The surface this binder covered was a patch of beta strands and adjoining loops on a T9SS type A sorting domain-containing protein from an Ignavibacteria bacterium. The binder was a nanobody, and we number its residues sequentially along the chain, without an antibody scheme. Every structure and outcome here came from computation, and none from measurement.

The target: MIGTPDNFSLTQNYPNPFNPSTKISYSIPSEGKVSLSIFDMTGKEVKSLVNSVQTAGYYSVSFDGSSLASGVYYYRVTVTGQNNFVATRKMLLVK

The starting nanobody: QVQLVESGGGLVQAGGSLRLSCAASGFTISNADGYWYRQAPGKEREWVAAISDDGGITRYADSVKGRFTISRDNAKNTVYLQMNSLKPEDTAVYYCNVIRIDSGGIVSFYWGQGTQVTVSA

The predicted pose of the binder on its target:
Amino acid sequence: MIGTPDNFSLTQNYPNPFNPSTKISYSIPSEGKVSLSIFDMTGKEVKSLVNSVQTAGYYSVSFDGSSLASGVYYYRVTVTGQNNFVATRKMLLVK
Amino acid sequence: QVQLVESGGGLVQAGGSLRLSCAASGFTISNADGYWYRQAPGKEREWVAAISDDGGITRYADSVKGRFTISRDNAKNTVYLQMNSLKPEDTAVYYCNVIRIDSGGIVSFYWGQGTQVTVSA
């Protein structure tokens, strides 16, 4: 779909499970400050993929897990602006 | 309260078998993927196996492929790990794990106490 999204979304990463790379996609319907980060099973942030103001749109960000151990990770998007959004999903790294 | 309880560990000779159980209470595991990890003395905790919420997809670490089988019984709110052809290298404390994510995005990690598996030569 080309154009401005109607809704916020955070989709399941693809591929999942992944080895060692995957893509994370989200959409924002209005401009906002976006934070997209990866966390390990202890809750430690292992990577910040997005930390900036973004205009309304569809976004896809690559993540490279080559330096990480196989296992479960989660990613969280936070959007702050005219409307706020938070979503979290799990992904599995199988090297 | 959310609890995970592992059981079924013990001492076994190389080549033997054990079946581990992870019983959940305080939440319904049928809506969650199941995971097993293990930790050998002096080593970091490592991922062993994963099973999807409906049981249709399983994945294994290379070190256990072909020997271990993860399964689930959602009616009993339980995930299992069948461990065959055990080796001394499999000696570890085995943990099951669940991540809960609430409506505000708060993540809670739940681990059981672990169950010891010891494989003698």

At the outset, the binder's framework lay against target residues including M41, V72 and L92, while its CDR3 loop reached across Y74, T88 and K90. Each step altered the current lead, meaning the best design up to that point.

## Step 1: R59S, G105A and F109L

We began with three substitutions. The binder's R59, in CDR2, rested on target P17 and L92. In CDR3, G105 grazed target R76, V86 and T88, while F109 lay against M41, T42, G43 and Y74. With all three substitutions in place, the binder was predicted to fall far short of the starting design. No reliable pose emerged. Shrinking two contacting side chains may have been costly, but we could not separate the effects.

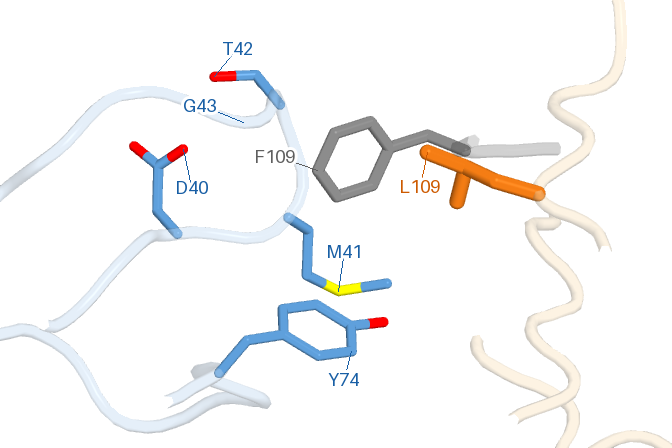
F109L beside target M41, T42, G43 and Y74, with the old side chain gray, the new one orange and target residues blue. In every panel, a dashed line is a polar contact in that particular model; a bond that most other predictions lack is treated as absent in the text.

## Step 2: S52I

The binder's S52, in CDR2, had no consistent contact with the target. With S52I, predicted engagement intensified, and this variant became the current lead. The isoleucine settled on target P17, as did binder I57, while binder A50 gained contact with target L92 and Y37 with M41. A branched hydrocarbon probably suited proline's nonpolar ring better than a small hydroxyl did.

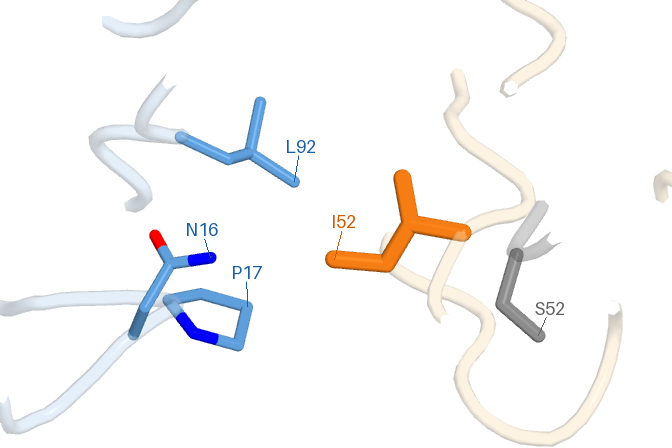
S52I with target N16, P17 and L92.

## Step 3: F109T

Next, F109T replaced the binder ring that covered target M41, T42, G43 and Y74. Given this substitution, the model expected diminished binding. Threonine made a hydrogen bond to the backbone of M41 but gave up the ring's packing. One polar contact apparently could not repay that loss.

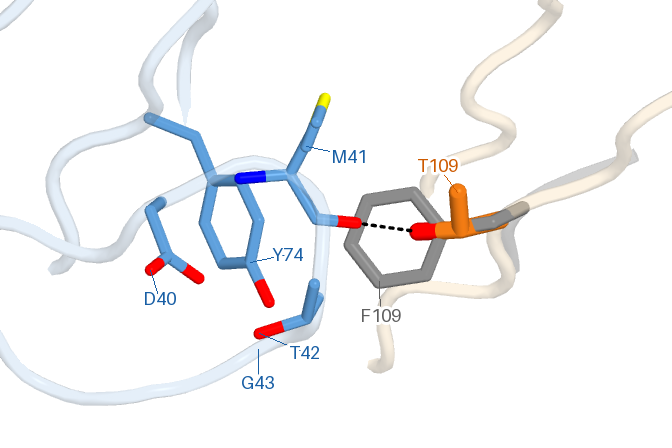
F109T with target M41, T42, G43 and Y74.

## Step 4: Y35L, N97W and I101E

Here the binder's Y35, in CDR1, sat on target V72. In CDR3, N97 touched target M41, and I101 lay along T88, R89 and K90. Swapped into the current lead, Y35L, N97W and I101E severely impaired predicted binding. The variant had no dependable pose. Losing an aromatic ring, adding bulk or introducing a charge could each have contributed.

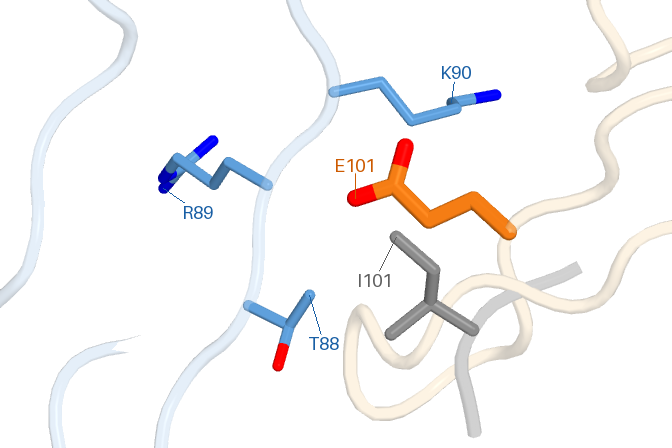
I101E with target T88, R89 and K90, the variant laid onto the earlier design's pose.

## Step 5: N97M

Now consider N97M alone, which replaced the binder asparagine touching target M41. Applied to this lead, it yielded what was predicted to be a far looser binder, with no trustworthy placement on the target. Two methionines might seem natural partners, and the contacts left the result unexplained.

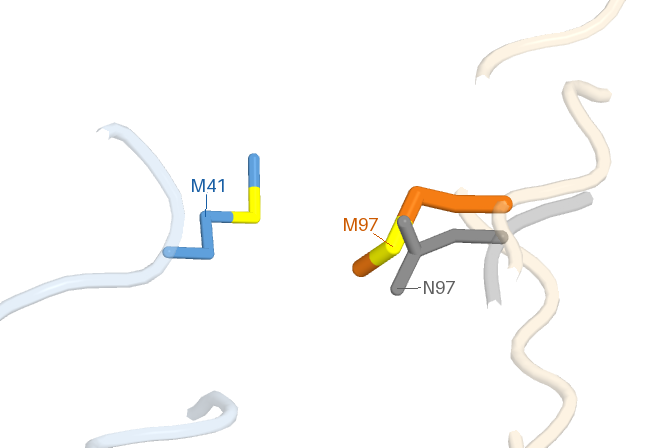
N97M with target M41.

## Step 6: G104S

The binder's G104, in CDR3, only brushed target V86. The G104S variant showed essentially unchanged predicted binding, and the lead kept its glycine. Serine brushed V86 just as lightly, although binder V107 gained contact with target T88. This peripheral position seemed to have room for a small side chain.

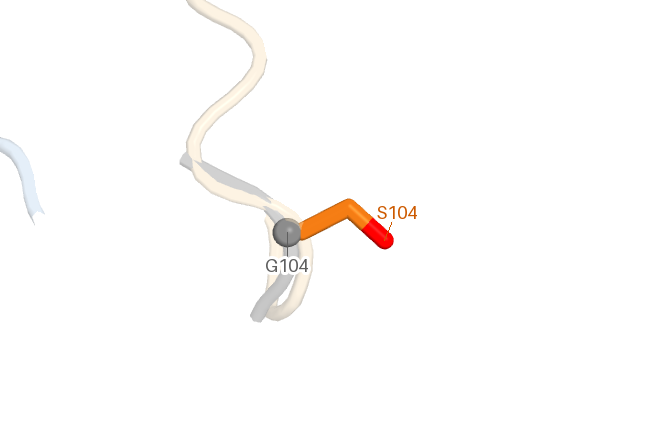
G104S, with no target residue close enough to be drawn.

## Step 7: F109Y

F109Y added a hydroxyl to the binder ring lying on target M41, T42, G43 and Y74. With it in place, the binder was predicted to underperform the current lead. Yet tyrosine kept that packing and added hydrogen bonds to target Y74 and the backbone of D40. Perhaps taking the hydroxyl out of water cost more than those bonds returned, but the contacts alone did not explain the decline.

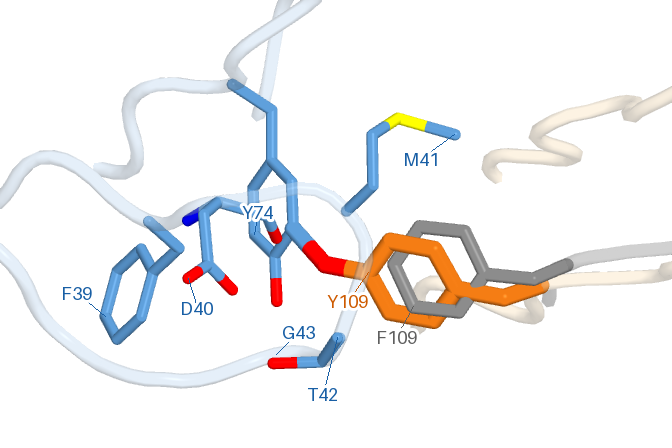
F109Y with target D40, M41, T42, G43 and Y74.

## Step 8: R59H, G104T and F109G

The binder's R59 by now spanned target P17, L92 and V94, G104 skimmed V86, and F109 still covered the patch around M41 and Y74. With R59H, G104T and F109G together, predicted engagement faded sharply, leaving no credible pose. Removing the ring was a plausible cause, given step 3, though either companion could have shared responsibility.

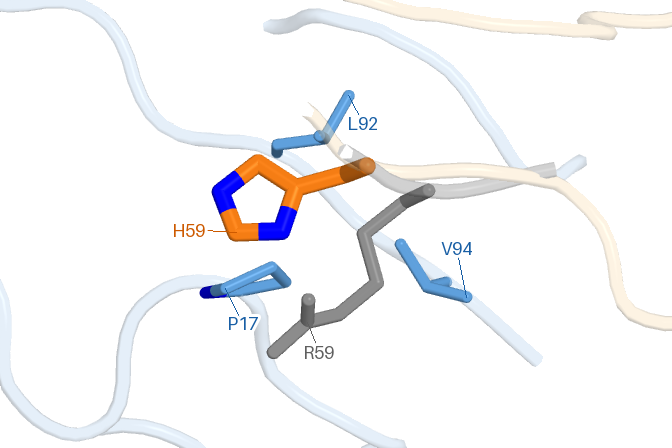
R59H with target P17, L92 and V94.

## Step 9: Y35N

Y35N exchanged the binder tyrosine on target V72 for a short polar amide. Given this substitution, the model expected greatly diminished binding and could not place the binder with confidence. Since nothing else changed, we can infer that tyrosine mattered here, probably by covering the nonpolar valine.

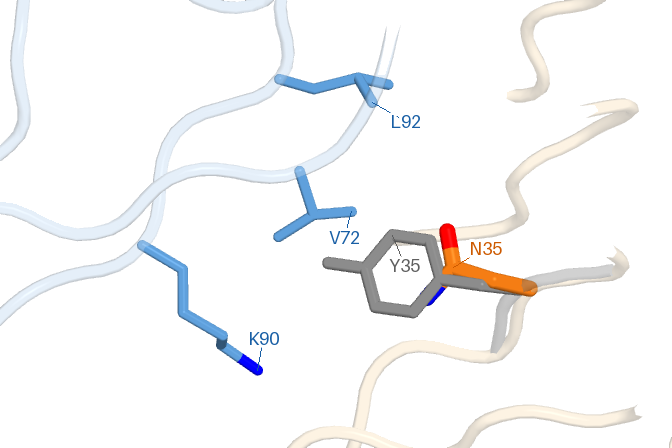
Y35N with target V72, K90 and L92, the variant laid onto the earlier design's pose.

## Step 10: V107Q

The binder's V107, in CDR3, leaned against target Y74. Swapped into the current lead, V107Q badly impaired predicted binding, and the pose became uncertain. A compact, nonpolar side chain likely fitted against that aromatic ring better than a longer, polar one.

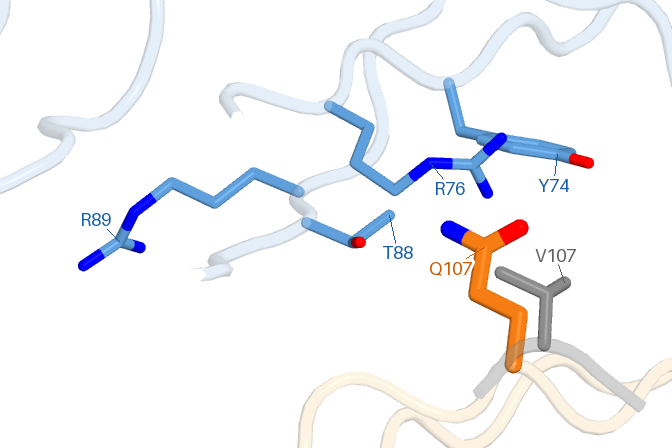
V107Q with target Y74, R76, T88 and R89.

## Step 11: I101Q

I101Q put glutamine where the binder's isoleucine lay along target T88, R89 and K90. This yielded a much looser binder in the prediction. Glutamine packed only on R89, though both it and binder G105 formed hydrogen bonds to the T88 backbone. Binder V107 shifted from target Y74 to T88, and F109 lost G43. The isoleucine had probably held CDR3 in place through nonpolar packing that hydrogen bonds could not replace.

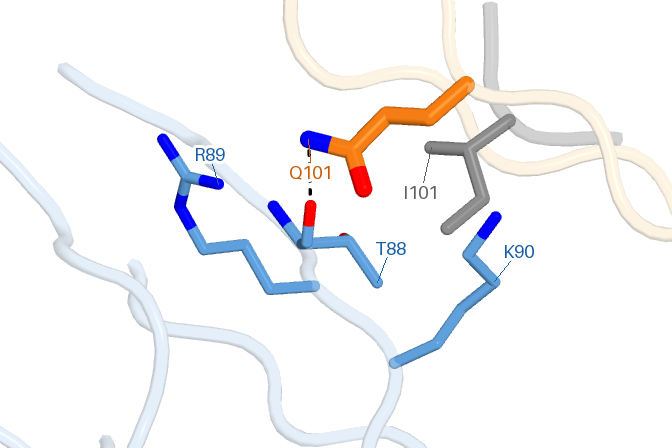
I101Q with target T88, R89 and K90.

## Step 12: R100L

The binder's R100, also in CDR3, made no lasting contact with the target. The R100L variant showed better predicted binding and became the current lead. Leucine made no lasting contact either. Binder V107 gained target T88, but that had also happened in step 6 without benefit. The effect may have been indirect, through loop shape or the removal of a positive charge.

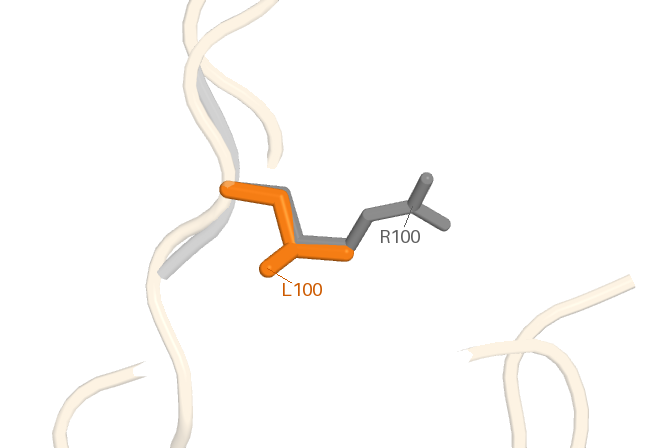
R100L, with no target residue near enough to be drawn.

## Step 13: D54G, N97M and G104S

In this lead, the binder's D54, in CDR2, had no regular target contact, N97 just grazed target V72, and G104 grazed V86. With D54G, N97M and G104S in place, the binder was predicted to outperform the current lead, and all three were carried forward. Contacts at those positions stayed the same, and binder F109 lost target G43, so the interface offered no explanation. We could credit no single substitution. Notice, though, that N97M had fared very poorly alone, which suggests its effect depended on the surrounding sequence.

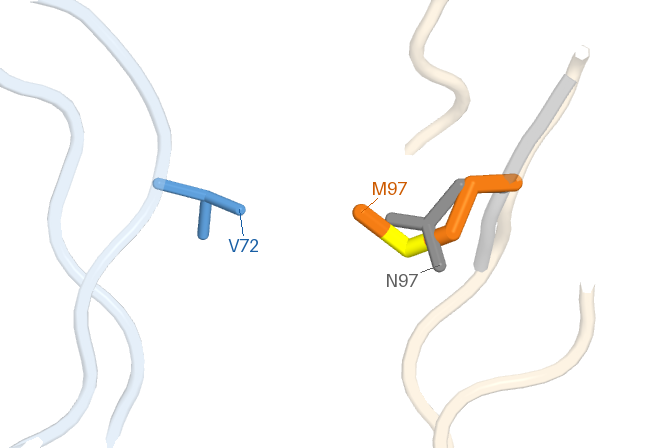
N97M with target V72.

## Step 14: D33E

The binder's D33, in CDR1, packed against target K90 and formed a salt bridge with it. With D33E, predicted engagement fell steeply. Glutamate kept the salt bridge but lost the packing, while binder M97 gained contact with target V72. The charge was the same, so the extra carbon probably spoiled a close fit.

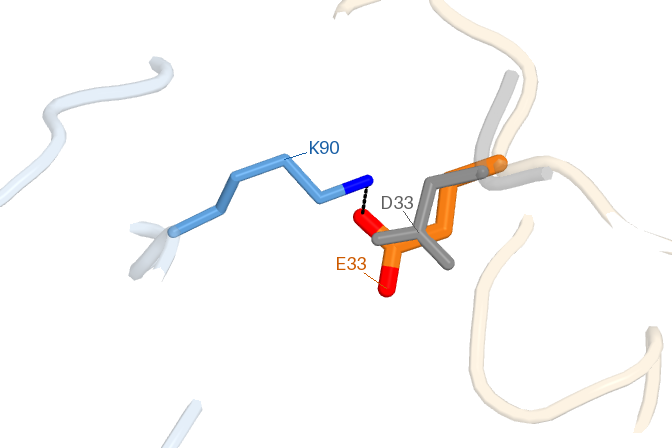
D33E with target K90.

## Step 15: F109Y

We then saw F109Y in the newer background, where the binder's phenylalanine rested on target M41 and Y74. The model expected diminished binding. Tyrosine kept both contacts, added T42 and hydrogen-bonded to Y74, while binder I99 gained a backbone hydrogen bond with target K90. As in step 7, extra contacts brought no advantage, suggesting that this site preferred a ring without a hydroxyl.

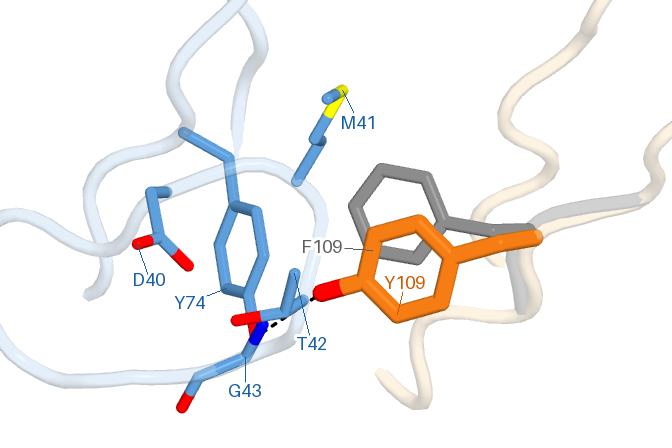
F109Y with target D40, M41, T42, G43 and Y74.

## Step 16: I52V, I57V and S104Y

The binder's I52 and I57, both in CDR2, rested on target P17, and S104 skimmed V86. Swapped into the current lead, I52V, I57V and S104Y impaired predicted binding. V57 still reached P17, but V52 did not, and Y104 remained peripheral. Binder G105 gained a backbone hydrogen bond with target R76, while V107 lost T88. Thinner cover over the proline would fit step 2, although the substitutions were not tested separately.

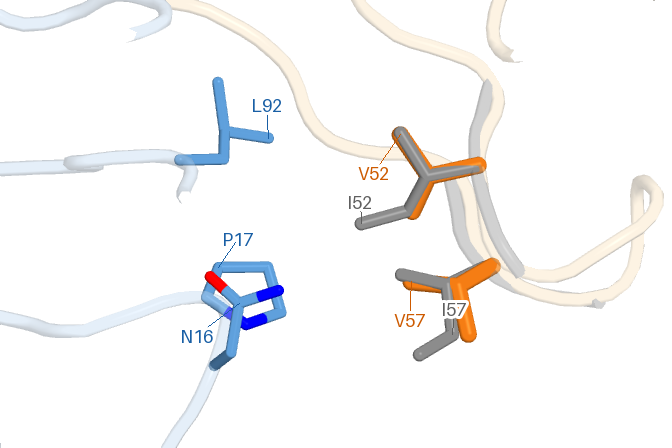
I52V and I57V with target N16, P17 and L92.

## The resulting design

The best design came from step 13 and carried S52I, D54G, N97M, R100L and G104S. It was predicted to bind far better than the starting nanobody, with a confidently modelled interface.

Its sequence: QVQLVESGGGLVQAGGSLRLSCAASGFTISNADGYWYRQAPGKEREWVAAIIDGGGITRYADSVKGRFTISRDNAKNTVYLQMNSLKPEDTAVYYCMVILIDSSGIVSFYWGQGTQVTVSA

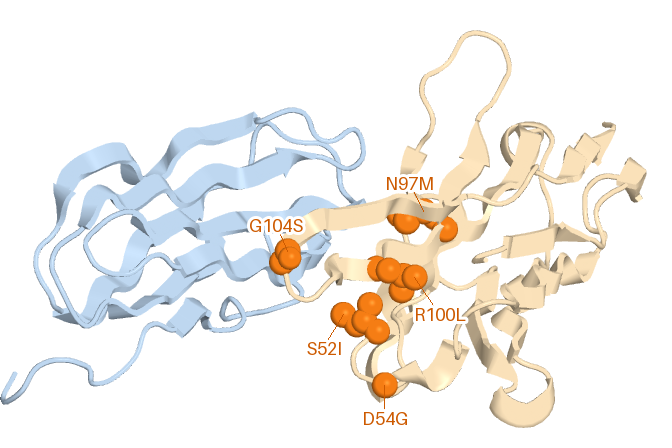
The whole final complex, with the target pale blue, the binder pale orange and side chains that differ from the start as orange spheres.

So what does this target want? The predictions favored broad, closely fitted nonpolar cover. In CDR3, that meant phenylalanine at binder position 109 on target M41 and Y74, valine at 107 on Y74 and T88, and isoleucine at 101 along T88 and R89. They also favored tyrosine at binder position 35 over target V72, isoleucine at 52 against P17, and the short aspartate at 33 paired with K90.

Other binder residues supported the modelled interface without being tested individually. Y37, R45 and W111 surrounded target M41, W47 covered S70, G71, L92 and V94, and R59 spanned P17, L92 and V94.

The predictions argued against trading packing side chains for polar ones, even when new hydrogen bonds appeared, and against lengthening the acid that faced target K90. They favored leucine over arginine at binder position 100, a reminder that residues outside the interface can matter too.